Target, a DUF4468 domain-containing protein from Mariniphaga sp.: MKTIVCFLILLPFFASAQQRSEVVELTGKSAEELYGSAKEYLVINTKPGNLFIQIDNPAEQKIISAGVKNIAFSLQKYPTYIDVNYAISLQFKDGNYEYSVYIKSIKYEDGFEINYDDFKSITTKVGWETYLKKTGLKPVFNKNVATEGNRKVYALLEGNIDGLISDLTNHLRNGKQIN

Starting design, a 70-residue minibinder: MPKVEVEKKRDGDLIEISYEYYDDDGLKYSSAIVVQESTEDKARERLRRFLEAMDVSEEEIERILRELGL

Here is the predicted structure of the unmutated complex.
Amino acid sequence: MKTIVCFLILLPFFASAQQRSEVVELTGKSAEELYGSAKEYLVINTKPGNLFIQIDNPAEQKIISAGVKNIAFSLQKYPTYIDVNYAISLQFKDGNYEYSVYIKSIKYEDGFEINYDDFKSITTKVGWETYLKKTGLKPVFNKNVATEGNRKVYALLEGNIDGLISDLTNHLRNGKQIN
Amino acid sequence: MPKVEVEKKRDGDLIEISYEYYDDDGLKYSSAIVVQESTEDKARERLRRFLEAMDVSEEEIERILRELGL
């Protein structure tokens, strides 16, 4: 029974589109130190989205966490909130770590939910129109405003990834901000 | 008109660019970009894309990038 559950959890992760992957240098830190510090960060820090460790592999010094990040923004003076379903994979080595971020879906307050592959297509007017025809959805905004909002969401996603990596990196450096 | 405040800090071979963005309704967004000194162009591109998406004018974007030495 538990083997089936683990297999199903991994399947959705491998199906997610990779948003970003990078190696971050942390000279003077061992793989073991980085791994332990990262686990502390992920267990304690709840603010940049509630990340929950899905896979903890001490032998490979690898962690996979998943969570939901709420993002707020305004479009044409309307406050909008979205939940981004995402995962982060962390691999630690002496002097560095590698992260990979995967976006599974984006969910809006009104219940509209879109997978990341489709979301990338709707940042253009043609892609938005194609998506509306495919799904039959009735838009609230014209295509110019809708695609503006979709580009803003994309930029905020990138900014949230940047912030998460900055917070994690600062924690790994000795739990302090870069000065 | 959105307001953007920026700061660049250096710690060894890492560069951190912090920014605060306020939309027209006063909603605050804060984040930071961490890159290697050798890949500072990545920070320039990421910050530019963010500012463009948030409707910051090209004139203001260039001023911000100059302020940061990017």

All structures and binding effects here were predicted by a model, and experiments might show something different.

## Step 1: V34A+R46Y

V34A+R46Y was predicted to be very harmful, and the starting design remained the parent. In that design, binder Val34 on the third strand rested against target Ser166. Binder Arg46 on the first helix formed salt bridges with target Glu22 and Asp162, despite lying against the like-charged Arg20. The variant could not be placed reliably on the target. Tyrosine cannot replace those charge pairs and alanine offers less surface, so either substitution could have been responsible.

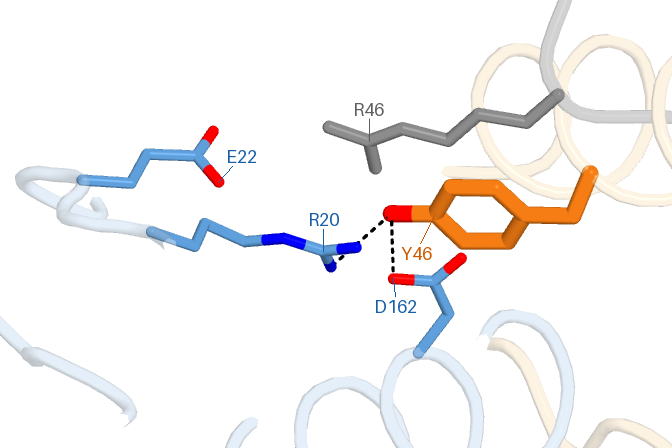
R46Y is shown near target Arg20, Glu22 and Asp162, with the old side chain gray, the new one orange and target residues blue. These views use one predicted model apiece and draw its polar contacts as dashes; a bond that most other predictions lack is treated as absent in the text.

## Step 2: K9R+A53G

The K9R+A53G variant was expected to be a stronger binder and became the parent. On the binder's first strand, Lys9 had leaned on target Ile178 and Asn179, whereas Arg9 found no lasting partner. Position 53, in the first helix, only grazed target Arg151, Lys152 and Ala155 as either alanine or glycine. Binder Met54 gained contact with target Ala155, while binder Tyr29 lost its hydrogen bond to the backbone of target Leu156. Removing a methyl group may have let the helix settle closer, but neither substitution was tested alone.

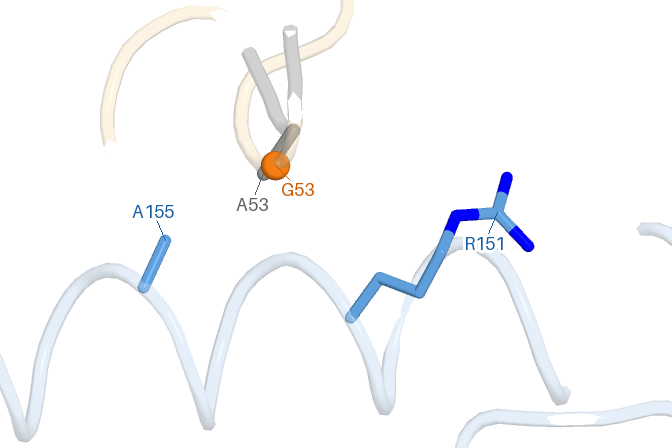
A53G is shown beside target Arg151 and Ala155.

## Step 3: D23K+V34L

The calculation strongly disfavored D23K+V34L, and the pair was dropped. Binder Asp23, on the second strand, had only brushed target Ser74, and its lysine replacement put a positive charge near target Lys152. Binder Leu34 kept valine's contact with target Ser166 and also reached Thr169, while binder Arg49 met target Tyr154. However, binder Glu16 and Gln36 lost hydrogen bonds to target Ser166 and the Glu25 backbone, respectively, and binder Asp25 stopped packing against target Lys77. Repulsion and extra bulk were both plausible causes.

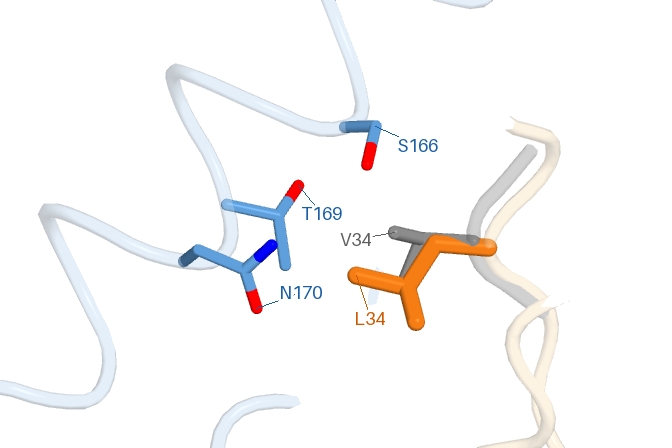
V34L is shown with target Ser166, Thr169 and Asn170.

## Step 4: G53A+L65F

With G53A+L65F, the design was predicted to bind more weakly, so the parent stood. The restored binder Ala53 touched target Arg151 and hydrogen-bonded to it through its own backbone. Position 65, in the binder's second helix, had no persistent target contact as leucine or phenylalanine. Binder Val34 gained contact with target Thr169 and binder Asp55 paired with target Lys152, but binder Leu27 left target Phe73. The result was compatible with a preference for glycine at 53, although the bulkier Phe65 could instead have disturbed the binder's fold.

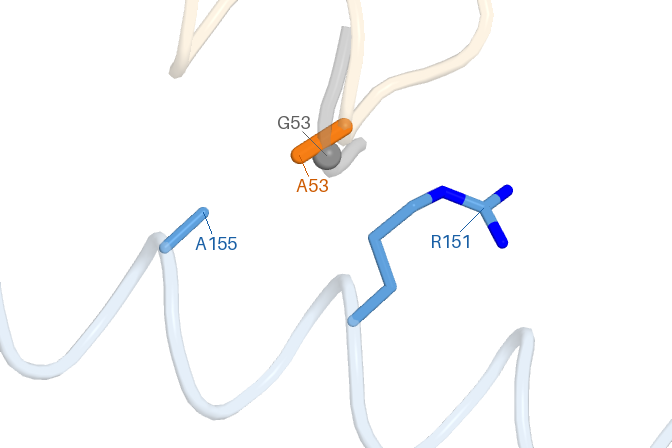
G53A is shown next to target Arg151 and Ala155.

## Step 5: S31Q+R46D

S31Q+R46D was expected to give a far weaker binder and was discarded. Binder Ser31, on the third strand, had hydrogen-bonded to the backbone of target Gly159 and Gly163, and binder Arg46 had paired with target Glu22. The model found no dependable arrangement for the new complex. Glycines leave a helix surface open to close approach, which probably suited serine better than the longer glutamine. Aspartate at 46 would also bring negative charge to an acidic partner. The two effects could not be separated.

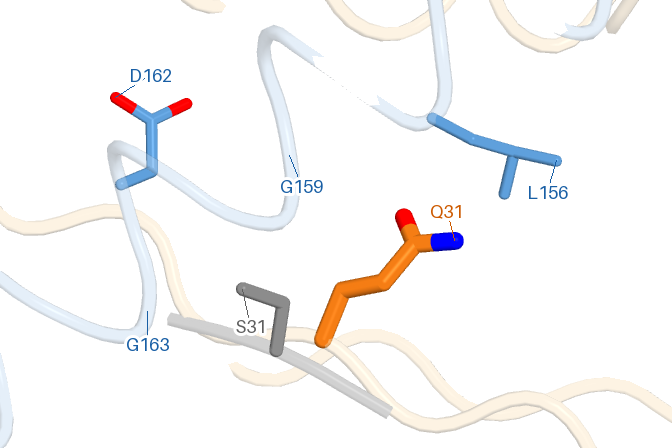
S31Q is shown near target Leu156, Gly159, Asp162 and Gly163, with the variant laid onto the parent's pose.

## Step 6: L27I

L27I was predicted to be harmful and was not kept. Leu27, on the binder's third strand, had lain against the ring of target Phe73, but isoleucine only skimmed Ser74. A new hydrogen bond from binder Asp25 to the backbone of target Lys77 did not compensate. Since both side chains are hydrophobic and equal in size, shape probably mattered: isoleucine branches closer to the backbone and may have been unable to reach the ring in the same way.

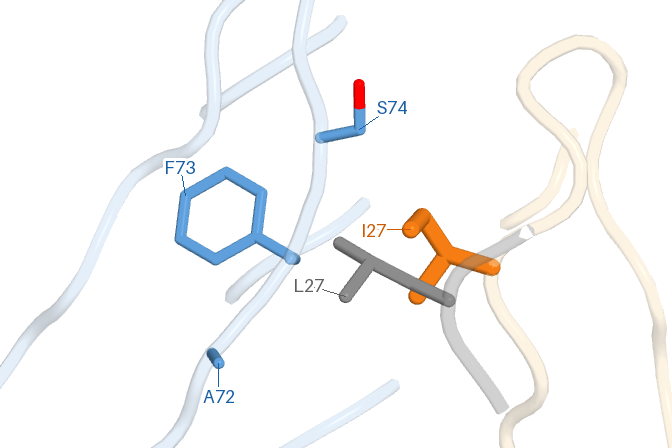
L27I is shown beside target Ala72, Phe73 and Ser74.

## Step 7: Y29N+G53V

The Y29N+G53V variant was predicted to bind much more weakly and was set aside. Binder Tyr29, on the third strand, had covered target Leu156, Gly159 and Asn160, hydrogen-bonding to the Gly159 backbone and to both the backbone and side chain of Asn160. Asparagine retained only the Leu156 contact. Binder Val53 pressed against target Arg151, Lys152 and Ala155.

The binder also shifted, losing the hydrogen bonds from its Glu16 to target Asn170 and from its Ser31 to the target Gly163 backbone, along with the contact between its Ile33 and target Asp162. Removing an aromatic anchor, wedging valine against the target helix, or both could have caused this.

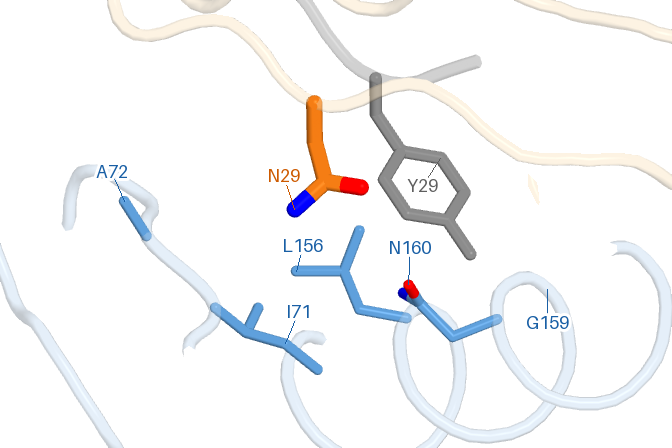
Y29N is shown among target Ile71, Ala72, Leu156, Gly159 and Asn160.

## Step 8: L27K

L27K was heavily disfavored by the calculation, leaving the parent unchanged. Binder Lys27 gave up leucine's contact with target Phe73 and found no stable alternative. Binder Tyr29 lost its hold on target Gly159 and bonded to the backbone of target Ala72 instead. Binder Asp25 no longer lay against target Lys77, though binder Tyr19 gained a hydrogen bond to target Asp162. Together with L27I, this suggested that the site needed a nonpolar side chain shaped to meet Phe73.

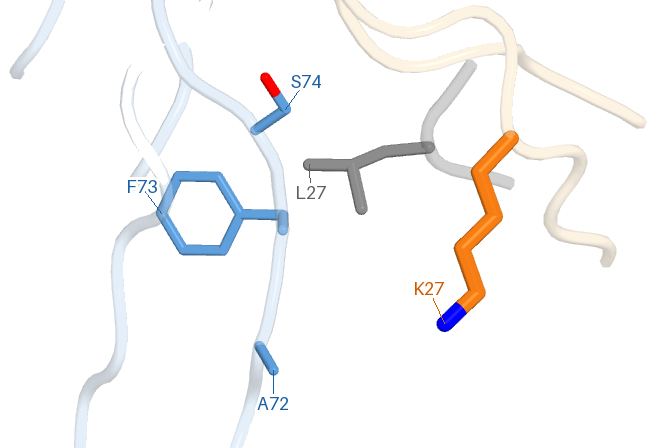
L27K is shown with target Ala72, Phe73 and Ser74.

## Step 9: Y19Q

Y19Q was expected to make a much weaker binder and was not carried forward. Binder Tyr19, on the second strand, had made only glancing contact with target Gly159, yet without it the model could not settle on a binding mode. So slight a contact did not explain the outcome. The ring may have supported the binder's sheet or positioned neighboring interface residues.

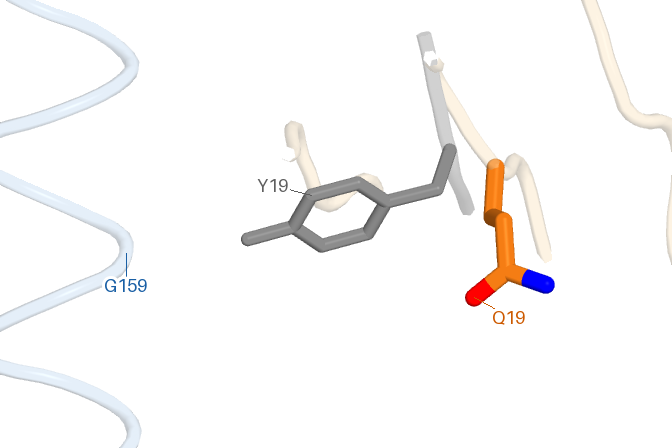
Y19Q is shown near target Gly159, with the variant laid onto the parent's pose.

## Step 10: A32Q+F50Y

For A32Q+F50Y, the predicted effect was very harmful, and the parent was retained. Binder Ala32, on the third strand, had sat lightly over target Asp162, Gly163 and Ser166. Glutamine there touched and hydrogen-bonded to Ser166, while binder Glu16 lost its own bond to that serine and gained a salt bridge with target Arg173.

In the binder's first helix, Phe50 had lain against target Ala155 and Leu156. Tyr50 met Ala155 and Gly159 instead, and binder Tyr29 lost its contacts with that glycine. Each enlarged side chain may have displaced an established partner, but their shares of the loss were unknown.

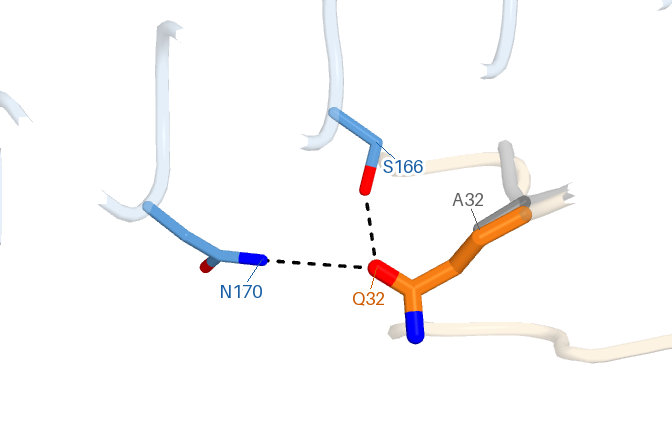
A32Q is shown beside target Ser166 and Asn170.

## Step 11: A32Y

The A32Y variant was predicted to bind far more weakly and was dropped. Unlike alanine, binder Tyr32 lay firmly against target Ser166 and Asp167 and hydrogen-bonded to both, using its own backbone for Ser166. Binder Asp13, Tyr19 and Asp25 also gained polar contacts with target Arg173, Asp162 and Lys77, respectively. As with glutamine at 32, however, binder Glu16 lost its bond to target Ser166. Position 32 probably needed to stay small for the sheet to seat properly, whatever contacts a larger residue added.

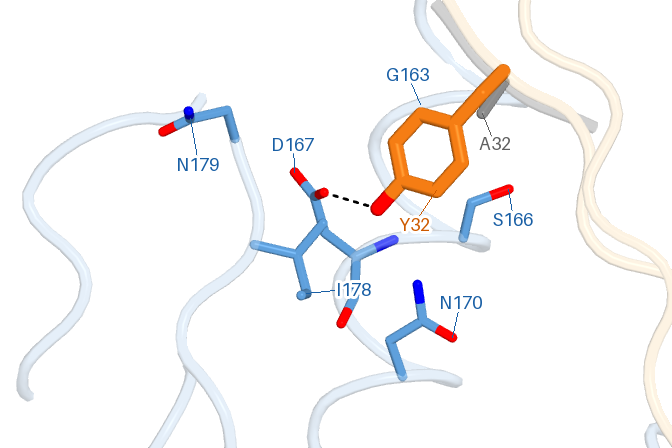
A32Y is shown with target Gly163, Ser166, Asp167, Asn170, Ile178 and Asn179.

## Step 12: D11E

D11E was predicted to be harmless but offered no clear gain, so the parent kept Asp11. This residue on the binder's first strand formed a salt bridge with target Arg173. Glutamate preserved the bridge and added some packing against the arginine. The flexible target side chain apparently accommodated either length of acid.

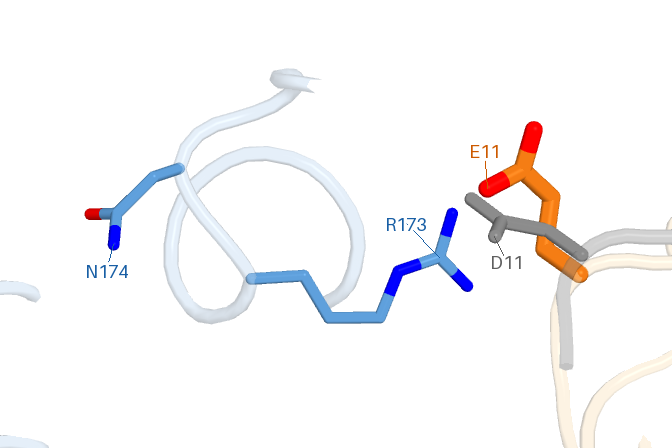
D11E is shown next to target Arg173 and Asn174.

## Step 13: D25Y+I33R

D25Y+I33R was strongly disfavored by the calculation, and neither substitution was kept. Asp25, in a binder loop, had hydrogen-bonded to target Ser74 and formed a close salt bridge with target Lys77. Ile33, on the binder's third strand, had rested against target Asp162. No trustworthy complex emerged for the variant. Tyrosine removed a complementary charge, while arginine, though able in principle to pair with Asp162, may have been too long for the space. Either could have been decisive.

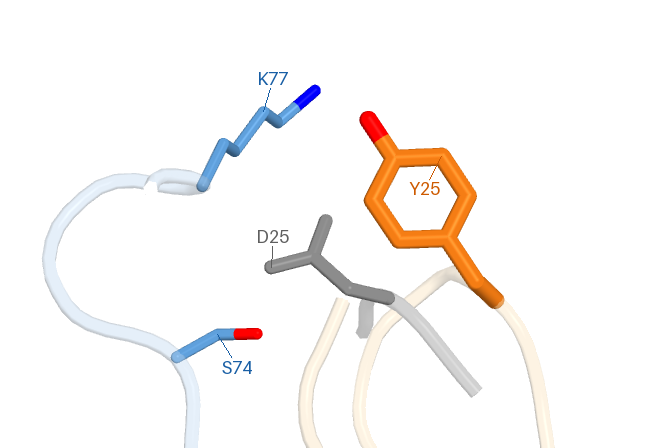
D25Y is shown beside target Ser74 and Lys77.

## Step 14: Q36E

With Q36E, the design was expected to be a far weaker binder, and the parent stayed. Gln36, on the binder's third strand, had lain along target Glu25 and hydrogen-bonded to its backbone. The variant's position on the target was uncertain. Glutamate has nearly the same shape as glutamine, so the likely problems were the loss of the amide hydrogen-bond donor and a negative charge beside Glu25.

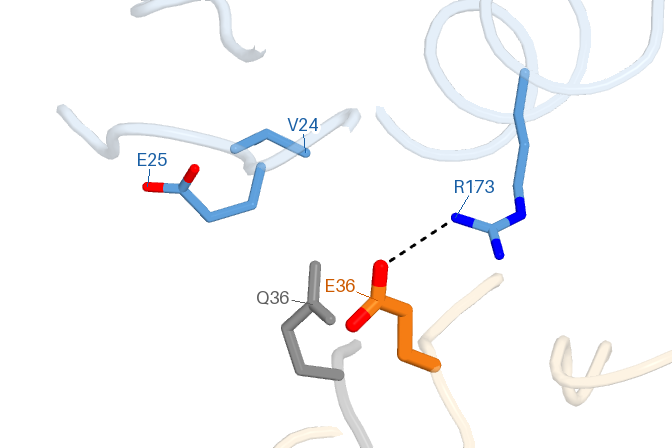
Q36E is shown near target Val24, Glu25 and Arg173.

## Step 15: D23T

D23T was predicted to be very harmful and was discarded. Binder Thr23 lost aspartate's faint contact with target Ser74. Binder Asp25 also stopped packing against target Lys77, and binder Tyr29 lost its bond to the target Gly159 backbone. The Asp25 contact had likewise disappeared in the variant carrying D23K. Because neutral threonine was costly by itself, Asp23 may have helped shape the adjoining binder loop or supplied useful negative charge near the target's lysines.

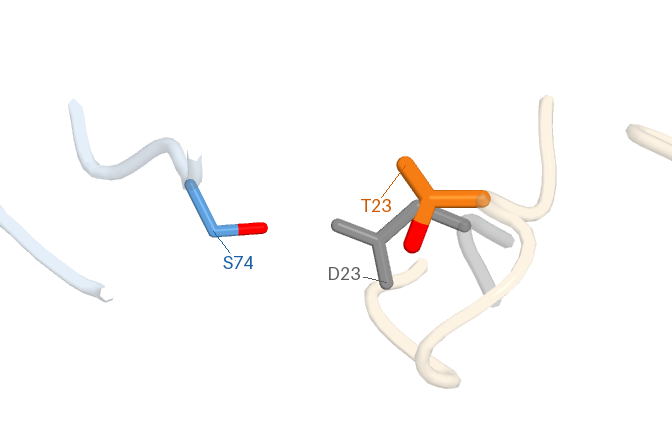
D23T is shown next to target Ser74.

## Step 16: Q36N

The Q36N variant was predicted to bind more tightly and became the parent. Binder Asn36 preserved both the packing against target Glu25 and the hydrogen bond to its backbone. In a nearby binder loop, Asp13 gained hydrogen bonds to the side chain and backbone of target Thr27, although binder Arg9 came near the like-charged target Arg173. The shorter amide may have drawn this end of the binder closer while avoiding the charge that glutamate introduced.

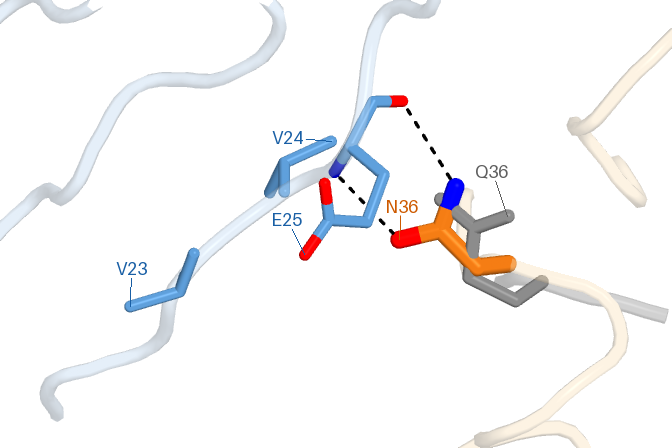
Q36N is shown with target Val23, Val24 and Glu25.

## The final design

The best design carried K9R+Q36N+A53G. It was expected to be a much stronger binder than the starting design, and its interface was modelled with confidence.

Final sequence: MPKVEVEKRRDGDLIEISYEYYDDDGLKYSSAIVVNESTEDKARERLRRFLEGMDVSEEEIERILRELGL

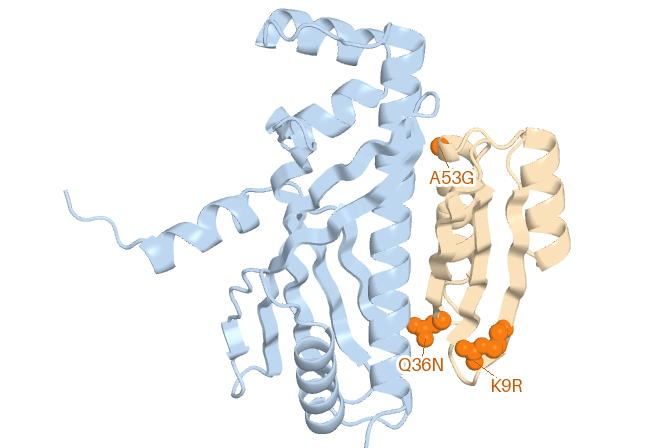
The whole final complex is shown with the target pale blue, the binder pale orange and side chains that differ from the start as orange spheres.

## What the predictions favored

The predictions favored a binder sheet fitted closely to the target helix bearing Gly159, Gly163 and Ser166. Binder Tyr29 supplied an aromatic ring and hydrogen bonds around target Leu156, Gly159 and Asn160, while the small Ser31 bonded to the backbone at the glycines and Ala32 left room. Binder Ile33 and Val34 packed along the same helix, and Glu16 bonded to target Ser166 and Asn170. Binder Phe50 and Met54 covered target Ala155 and Leu156, with glycine at 53 beside them. Apart from Ala32, these residues were changed only in pairs or not at all, so their individual importance remained uncertain.

At the edges, the calculation preferred a short neutral amide at binder position 36 against target Glu25, and it accepted either acid at 11 opposite target Arg173. The best design also kept Arg46 paired with target Glu22 and Asp25 beside target Lys77. Binder Tyr19, Asp23 and Leu27 were worth preserving despite making little direct contact in the final model.

The changes to avoid were bulk at binder position 32, negative charge at 36, isoleucine or lysine at 27, and loss of the ring at 19 or the acid at 23. Added contacts were often not enough to improve predicted binding when existing ones were lost along the way.